Designing an antibody against a Desulfovibrio monooxygenase

A lysine sits at the end of a helix, just before a pair of glutamates in a loop, offering a binder both a positive charge and a long, greasy stem. It belongs to our target, an antibiotic biosynthesis monooxygenase from Desulfovibrio, and the binder is an antibody Fv made of VH and VL chains. Every structure here, and every gain, loss or tie, is a computed estimate rather than a measurement.

The target: MTSHVRVTAVLIALPGKSDAVKAAIETVVPHTRKEEGCIQYDPHRCTTDSNKFLFFEEWVSQDHLDAHLHQPHLLAFREKVSGLLAHAPEVLVWKPL

The starting antibody: VH: DVQLQESGPGLVKPSQSLSLTCSVTGYSINRYSGWSWIRQFPGNKLEWMGYIIGGGRIEFNPSLKSRFSITRDTSKNQFFLKLNSVTTEDTATYYCTREKKSHEYEFFWGQGTSVTVSS VL: DIQLTQTTSSLSASLGDRVTISCRASQDIQGSVNWYQQKPDGTVKLLIYYGNFLQSGVPSRFTASGSGRDYSLAISNLEQEDIATYFCQQDLFDPETFGGGTKLEIK

Structure prediction before any mutation:
């Protein structure tokens, strides 16, 4: 059993905005991967809905995830996409079975 | 306080491999922290060589291609540079660095070690 | 690769002065700029990260600003300990790249 924190985040772009969302994702990913305790931070684009994106994340601990949520690059990312998404991102935290 | 100290040969012959060690004190190295090598050429130009970060992900400067590798040994509290097939253009001061991006940034640099590549 | 240009390679100023060091990127780097101080003995210290955040333990007389491609570091009320070379760095795109440095001397 690991104490790692696993997260999925789903973002759905407004029609015509998916390339802008993708560009924003591409800028935030390198910064996030350099954060303390970031084990995995991988964005994906849905093959059947080009407006849908998925982050698969793994963090060493909740404290590391909390630190991530306050990073300047993440706050800048949230501001950048705030008018580009159909609704608030769906963020879920998971435990392995 | 975190301290980093580079060690290794000061002179290496062309076509040989350069190996450097970064010894870390004041912090226990783990595989979830960011560690990097940066070099400074004569004339002060700085070049980021590469890093190893959380989950073991390694990224390195394409200019170094397959010549550069970075590894760590948590039991010795050290991380390492290997640069193959050196030329005189690899003559530089080599720094190891800790890049910690957490609730705030904490970047630490070693003192640097001078390496000359010559016959 | 993103090129960072510090057009002034050397500055000379007096104690108590204010100086500004410029850094221009070859493309938009979205505020992803760090500033470093390298003392004459070769020791390097982070001053400012992600555009304008002051590192803990760095005097508030160091400030930074900029956006897009144009960034600057300002040092107010110069002190003798500020004799150093100052580098900008971008870390938005790999490979991370540095400016050529600006050497500050106190006359």
């Amino acid at each position: 059993m690991t104490s790692h924190v696993r997260v999925t985040a789903v973002l759905i772009a407004l029609p015509g905005k998916s390339d802008a969302v993708k560009a924003a994702i591409e800028t935030v990913v390198p910064h996030t991967r350099k954060e303390e305790g970031c084990i995995q931070y991988d964005p994906h684009r849905c093959t059947t809905d080009s407006n849908k994106f998925l982050f698969f994340e793994e963090w060493v601990s909740q404290d590391h995830l909390d630190a991530h949520l306050h990073q300047p690059h993440l706050l800048a990312f949230r501001e950048k996409v705030s008018g580009l998404l159909a609704h608030a991102p769906e963020v879920l935290v998971w435990k392995p079975l | 306080d975190v301290q980093l100290q580079e060690s290794g040969p000061g002179l290496v012959k062309p076509s040989q491999s350069l190996s450097l060690t970064c010894s870390v004190t004041g912090y226990s190295i783990n595989r979830y922290s960011g560690w990097s090598w940066i070099r400074q050429f004569p004339g002060n130009k700085l070049e980021w060589m590469g890093y190893i970060i959380g989950g073991g992900r390694i990224e390195f400067n394409p200019s170094l291609k397959s010549r550069f590798s970075i590894t760590r040994d948590t039991s010795k509290n050290q991380f390492f540079l290997k640069l193959n097939s050196v030329t005189t253009e690899d003559t530089a001061t080599y720094y190891c660095t800790r890049e910690k991006k957490s609730h705030e940034y904490e970047f630490f640099w070693g003192q640097g070690t001078s390496v000359t590549v010559s016959s | 690769d993103i090129q960072l240009t510090q057009t002034t390679s050397s500055l000379s100023a007096s104690l108590g002065d204010r100086v500004t060091i410029s850094c221009r990127a070859s493309q938009d780097i979205q505020g992803s700029v760090n500033w470093y101080q390298q003392k004459p003995d070769g020791t390097v210290k982070l001053l400012i990260y992600y555009g304008n955040f002051l590192q803990s333990g760095v005097p508030s007389r160091f400030t930074a600003s900029g956006s897009g491609r144009d960034y600057s570091l300002a040092i107010s009320n110069l002190e003798q300990e500020d004799i150093a070379t100052y580098f900008c760095q971008q870390d938005l795109f790999d490979p991370e790249t540095f400016g050529g440095g600006t050497k500050l001397e106190i006359k």

Numbering runs sequentially along each chain instead of following an antibody scheme. Antibody residues are marked VH or VL, and unmarked residues are the target's. The lysine is Lys34, the glutamates are Glu35 and Glu36, and nearby His31, Pro72, His73 and Ala76 form a helical patch. Each design applies one or more swaps to the running best.

Design 1. Should VL Y50E be made, recognition of the target is predicted to deteriorate sharply. VL Tyr50, in CDR-L2, lies against His31, Pro72 and His73, whose rings suit a flat aromatic partner. With glutamate there, the antibody has no reliably modelled placement on the target. A small, charged side chain is probably a poor substitute for that broad surface, and the starting design stays.

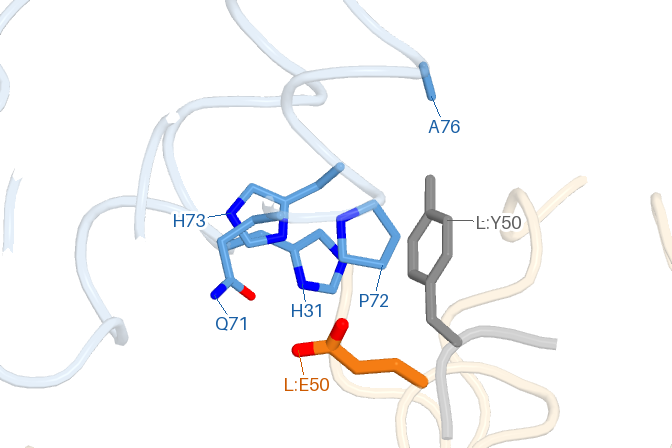
VL Y50E near His31, Pro72 and His73, with the old side chain in gray, the new one in orange and target residues in blue. Each close-up shows one of several predicted models, with close polar atoms joined by dashes; a bond that most other predictions lack is treated as absent in the text.

Design 2. Judged against the running best, VL F53Y confers improved predicted binding. This CDR-L2 position rests on Pro72 both before and after the swap, a familiar pairing of an aromatic ring with proline. The added hydroxyl finds no new partner on the target, so the contacts don't explain the gain. The swap carries forward.

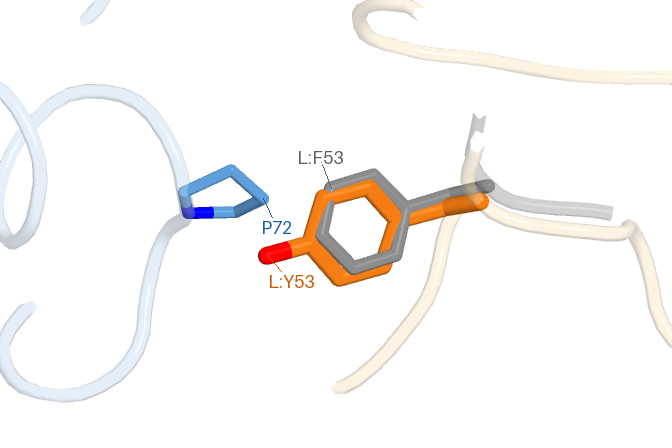
VL F53Y beside Pro72.

Design 3. For the VH Y32G/G34V variant, we'd expect binding to be stronger than the running best's. Both swaps are in CDR-H1. VH Tyr32 hydrogen-bonds to His4 and leans on His4, Ile39 and Val60, whereas glycine only grazes Glu36. VH Val34 meets Lys34, where the old glycine had just a faint contact with Glu36. Elsewhere, VH Lys101 settles against Lys34 and Glu35, VH His103 bonds to the backbone of Asp63, and VH Ile53 and VH Arg57 ease off Arg33. Shifting bulk along the loop may seat VH better around the lysine, though neither swap can claim the credit alone. Both are kept.

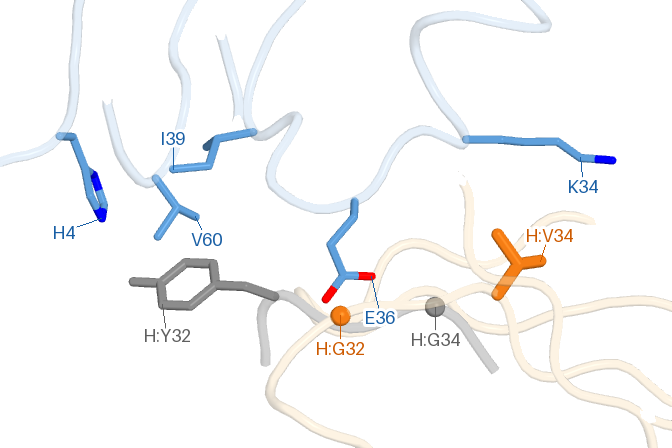
VH Y32G/G34V with His4, Lys34, Glu36, Ile39 and Val60.

Design 4. All told, the VH G54L/VL Q30S variant is predicted to bind the target more strongly. In CDR-H2, a glycine with no lasting contact becomes a leucine that rests against Gly37. In CDR-L1, serine keeps the glutamine's contact with Thr27 but gives up its hydrogen bond to Lys80. An exposed hydrogen bond competes with water and may be cheap to lose, while new nonpolar contact may help. The two effects can't be separated, and both swaps join the running best.

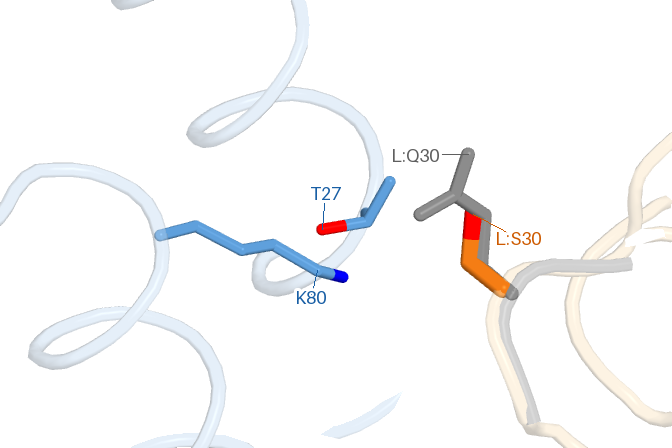
VL Q30S with Thr27 and Lys80.

Design 5. Should VH Y51D/VL Y50K be made, predicted recognition will deteriorate badly. VH Tyr51, in CDR-H2, lies along Lys34, and VL Tyr50 now covers Ala76 as well as His31, Pro72 and His73. Aspartate could in principle pair with Lys34, but with both rings replaced by charges, no dependable complex emerges. Either loss could be responsible, and both swaps are dropped.

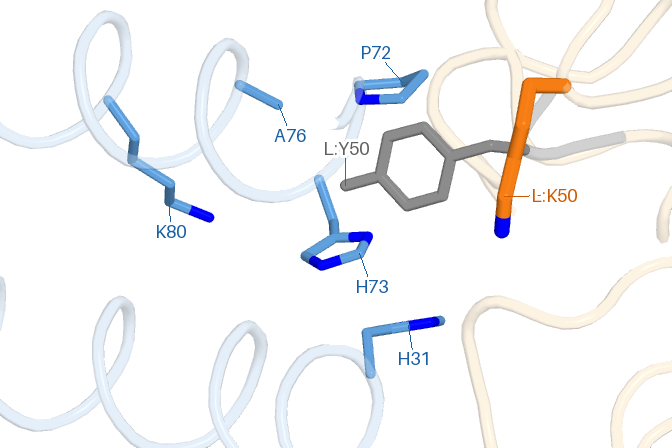
VL Y50K with His31, Pro72, His73, Ala76 and Lys80.

Design 6. Judged against the running best, VH Y51F/K100R/K101I confers improved binding in the prediction. VH Phe51 lies on Lys34 just as the tyrosine did. In CDR-H3, VH Arg100 forms a salt bridge with Glu36, which the lysine only pressed against. VH Ile101 loses a hydrogen bond to His31 but keeps the packing on Lys34 and Glu35 and the backbone-to-backbone hydrogen bond with Glu36. It also removes a positive charge from beside Lys34. Better charge matching is a plausible reason for the gain, which belongs to the trio as a whole. All three carry forward.

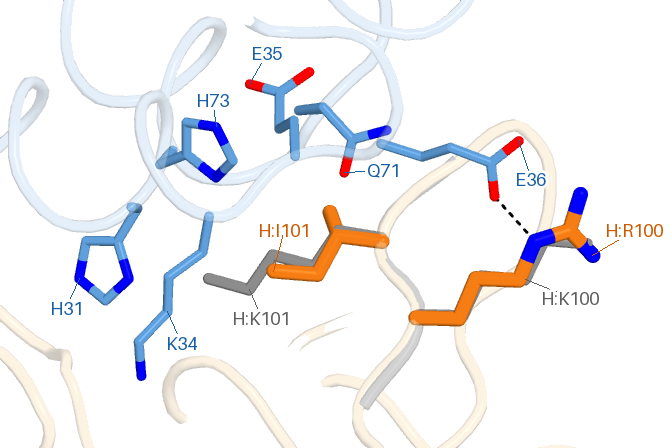
VH K100R/K101I with His31, Lys34, Glu35 and Glu36.

Design 7. For the VH Y27T/VL E96N variant, we'd expect binding to be about on par with the running best's. In CDR-H1, threonine loses the tyrosine's hydrogen bond to Glu36. In CDR-L3, asparagine only brushes Lys34, where glutamate made a salt bridge, and the bridge from VH Glu99 to Lys34 disappears too. The contacts don't explain why this costs so little, though these polar links may be worth less than they look. The running best stands.

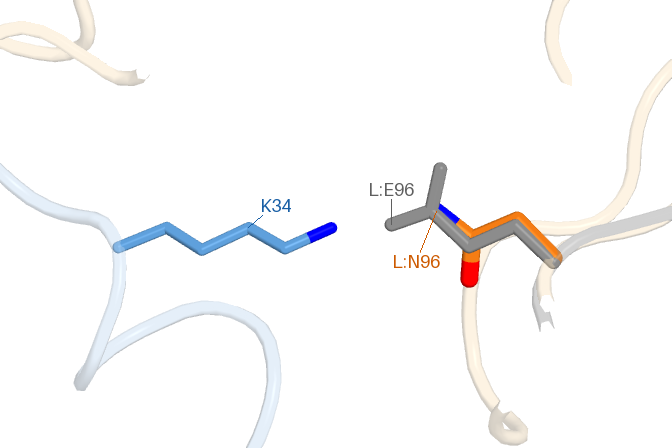
VL E96N beside Lys34.

Design 8. All told, the VL S30T/Y49D variant is predicted to bind far more weakly. VL Ser30 sits against Thr27, while VL Tyr49, a framework residue, only skims Pro72. The variant has no trustworthy docked structure to inspect. An aspartate right next to VL Tyr50 might unsettle CDR-L2, but the branched threonine could also be at fault. Neither is kept.

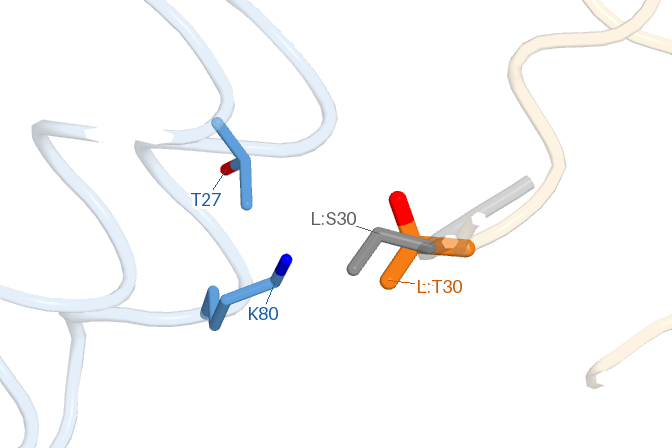
VL S30T with Thr27 and Lys80.

Design 9. Should VH I53Y/S102P/VL Y50G be made, recognition is expected to deteriorate severely. VH Ile53 has only slight contact with Arg33, but VH Ser102 nestles against Glu36 and hydrogen-bonds to Gln71 through its backbone. Proline constrains the backbone and lacks an amide hydrogen, and glycine removes the whole VL Tyr50 ring. With no convincing arrangement of the complex, the blame can't be divided, and the design is set aside.

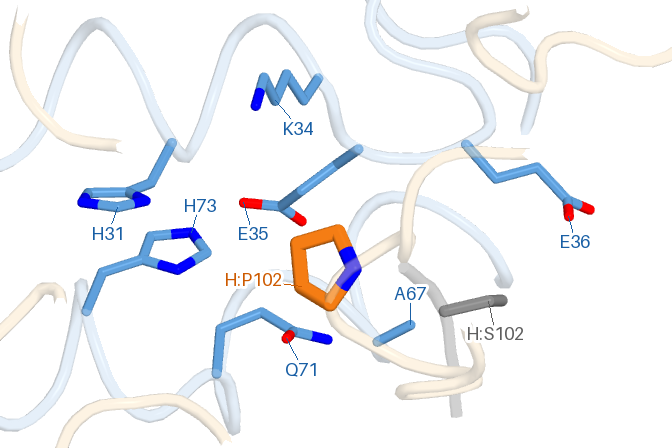
VH S102P, laid onto the earlier design's pose, with Glu36 and Gln71 among the surrounding target residues.

Design 10. Judged against the running best, VH E99Y/I101H/H103W confers greatly diminished predicted binding. All three swaps are in CDR-H3. VH Tyr99 trades a salt bridge with Lys34 for packing. VH His101 keeps its contacts with Glu35 and Glu36 and gains a hydrogen bond to Gln71, but leaves Lys34. VH Trp103 still touches Asp63, Asp66 and Ala67 and now reaches His70, yet keeps only the side-chain hydrogen bond to Asp63, losing the one to its backbone. Three larger rings may be more than this loop can seat well. None carries forward.

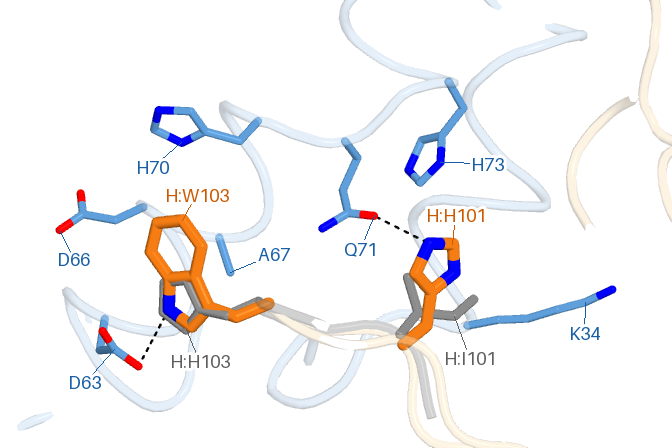
VH I101H/H103W with Lys34, Asp63, Asp66, Ala67, His70 and Gln71.

Design 11. For the VH R31I/V34F variant, we'd expect binding to be far weaker than the running best's. In CDR-H1, VH Ile31 loses the arginine's marginal contact with Glu36, and VH Phe34 reaches Arg33 as well as Lys34. Lys34 gains a backbone hydrogen bond with VH Ile101 and a salt bridge with VL Asp91. However, VH Phe51 comes off Lys34, and both VH Tyr27 and VH Ser102 let go of Glu36. The bulky phenylalanine may be displacing its neighbors, although it isn't tested alone. The pair is discarded.

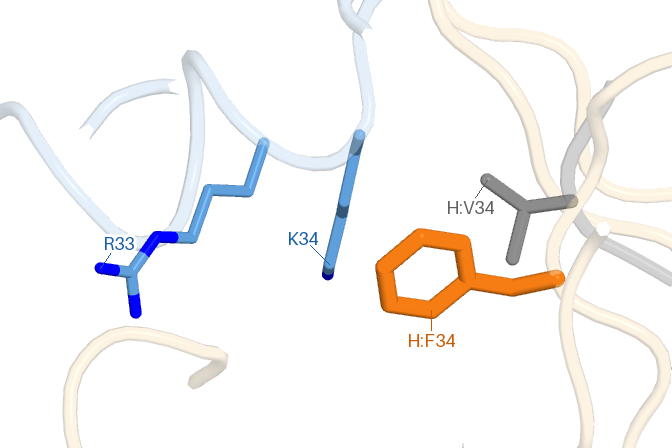
VH V34F with Arg33 and Lys34.

Design 12. All told, the VH I101N/VL Y50K variant binds much more weakly in the prediction. Like histidine before it, VH Asn101 gains a hydrogen bond to Gln71 and stops packing on Lys34. VL Lys50 offers a hydrogen bond to His73 in place of the tyrosine's broad coverage, and VH His103 loses its hold on Asp66 and the Asp63 backbone. The new polar bonds apparently fail to repay the lost packing, so the running best is unchanged.

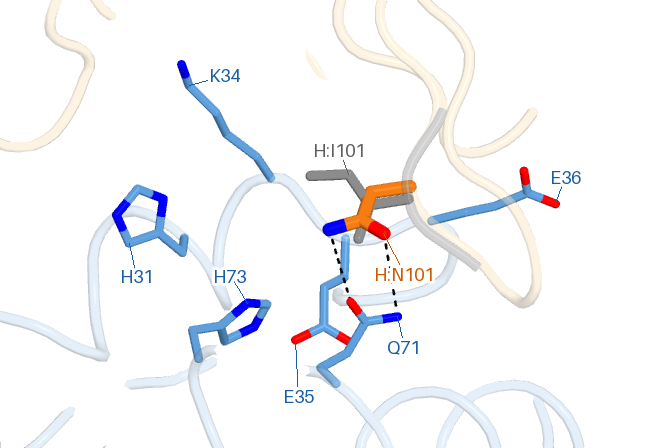
VH I101N with Lys34, Glu35, Glu36 and Gln71.

Design 13. Should VL Y50H/Y53K be made, modelled recognition will deteriorate steeply. VL His50 retains only His31, and VL Lys53 makes no lasting contact, so both positions leave Pro72. Across the interface, VH Phe51, VH Ser102 and VH His103 lose contacts, while VH Leu54 reaches Ile39 and VH Arg57 presses against the like-charged Arg33. Histidine is aromatic, but it seems too small or too polar to stand in for tyrosine, at least in this pairing. Both swaps are left behind.

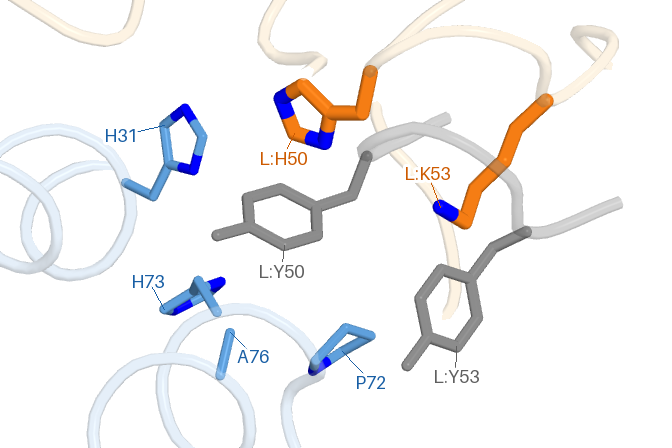
VL Y50H/Y53K with His31, Pro72, His73 and Ala76.

Design 14. Judged against the running best, VL S32A/D91G confers diminished predicted binding. In CDR-L1, alanine lacks the hydroxyl for the serine's hydrogen bond to His31. In CDR-L3, glycine loses the aspartate's light touch on Lys34. VL Ser30 also slips off Thr27, VL Leu92 leaves Pro30, and the VH Glu99 salt bridge opens, while VH Arg57 moves against Arg33. The two original residues may help position VL along this helix, and both stay.

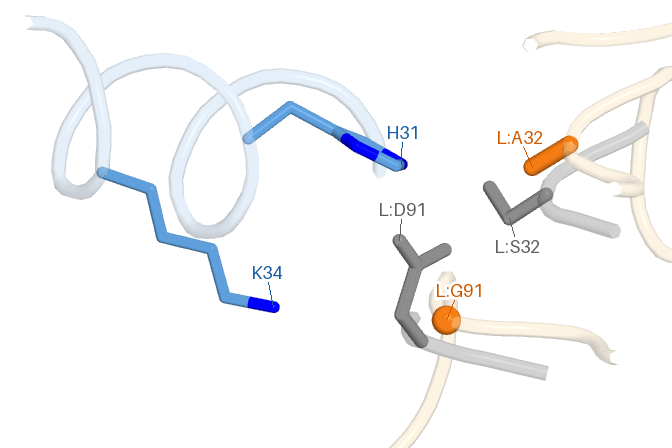
VL S32A/D91G with His31 and Lys34.

Design 15. For the VL Y50T variant, we'd expect binding to be much weaker than the running best's. Threonine touches Pro72 but no longer reaches His31, His73 or Ala76, and the contacts of VL Ser30 with Thr27 and VL Leu92 with Pro30 vanish as well. This is a lone, uncharged swap, which suggests that losing the large ring is costly even when no charge is introduced. The tyrosine stays.

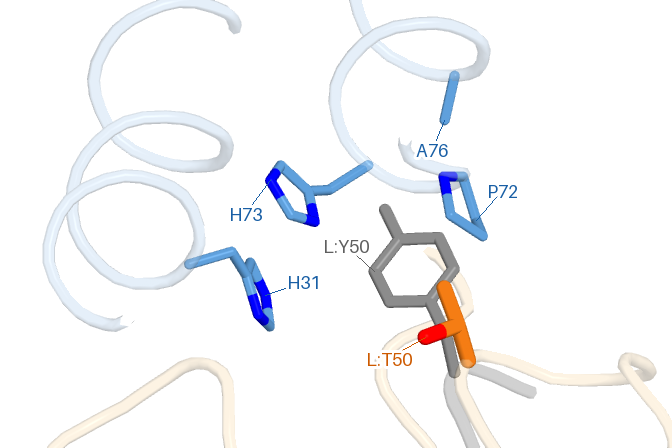
VL Y50T with His31, Pro72, His73 and Ala76.

Design 16. All told, the VH G32T/R57H/VL Y50I variant is expected to bind far more weakly. In the running best, VH Gly32 grazes Glu36, VH Arg57 hydrogen-bonds to the backbone of Arg33, and VL Tyr50 spans its helical patch. The variant yields no credible bound structure. Isoleucine is hydrophobic but lacks a flat face, which fits the other results at VL position 50, though the VH swaps may contribute. The running best holds.

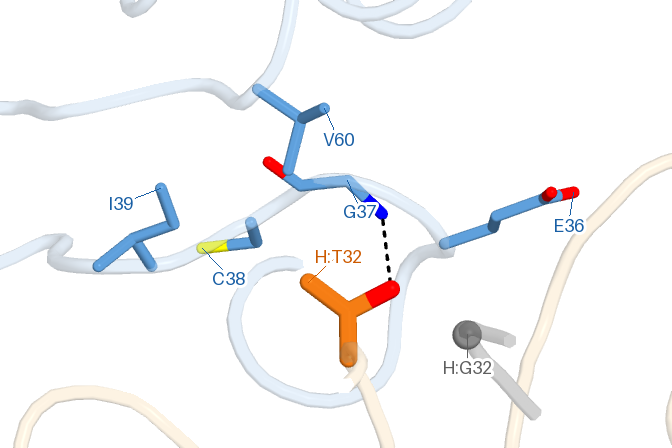
VH G32T with Glu36, Gly37, Ile39 and Val60.

The overall best is design 6, which carries VH Y32G/G34V/Y51F/G54L/K100R/K101I and VL Q30S/F53Y. Its interface is modelled with confidence, and its predicted binding is far better than the starting antibody's.

Its sequence: VH: DVQLQESGPGLVKPSQSLSLTCSVTGYSINRGSVWSWIRQFPGNKLEWMGFIILGGRIEFNPSLKSRFSITRDTSKNQFFLKLNSVTTEDTATYYCTRERISHEYEFFWGQGTSVTVSS VL: DIQLTQTTSSLSASLGDRVTISCRASQDISGSVNWYQQKPDGTVKLLIYYGNYLQSGVPSRFTASGSGRDYSLAISNLEQEDIATYFCQQDLFDPETFGGGTKLEIK

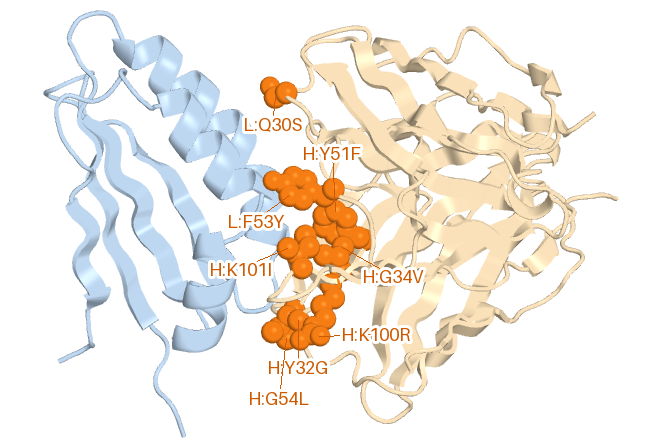
The final complex, with the target in pale blue, the antibody in pale orange and side chains that differ from the start as orange spheres.

So what does this target want? The predictions most clearly favor a large aromatic ring across His31, Pro72, His73 and Ala76. VL Tyr50 supplies it, and every design replacing it fares far worse, although phenylalanine and tryptophan are untested. A second ring belongs on Pro72, with tyrosine preferred to phenylalanine at VL position 53.

Around Lys34, the predictions favor nonpolar side chains of the right size: VH Val34, VH Phe51 and VH Ile101. VH Glu99 and VL Glu96 add salt bridges, but both bridges can go with little predicted change. Glu36 is well served by VH Arg100 and the backbone of VH Ile101, while small polar residues supply hydrogen bonds at the flanks: VL Ser32 to His31, VH Ser102 to Gln71 and VH His103 to Asp63. Much of this evidence comes from combined swaps, so it is less certain than the case for the two VL tyrosines.

The predictions argue against putting charged or small side chains in place of the aromatic rings, adding bulk around Lys34, and giving up close packing for an extra hydrogen bond.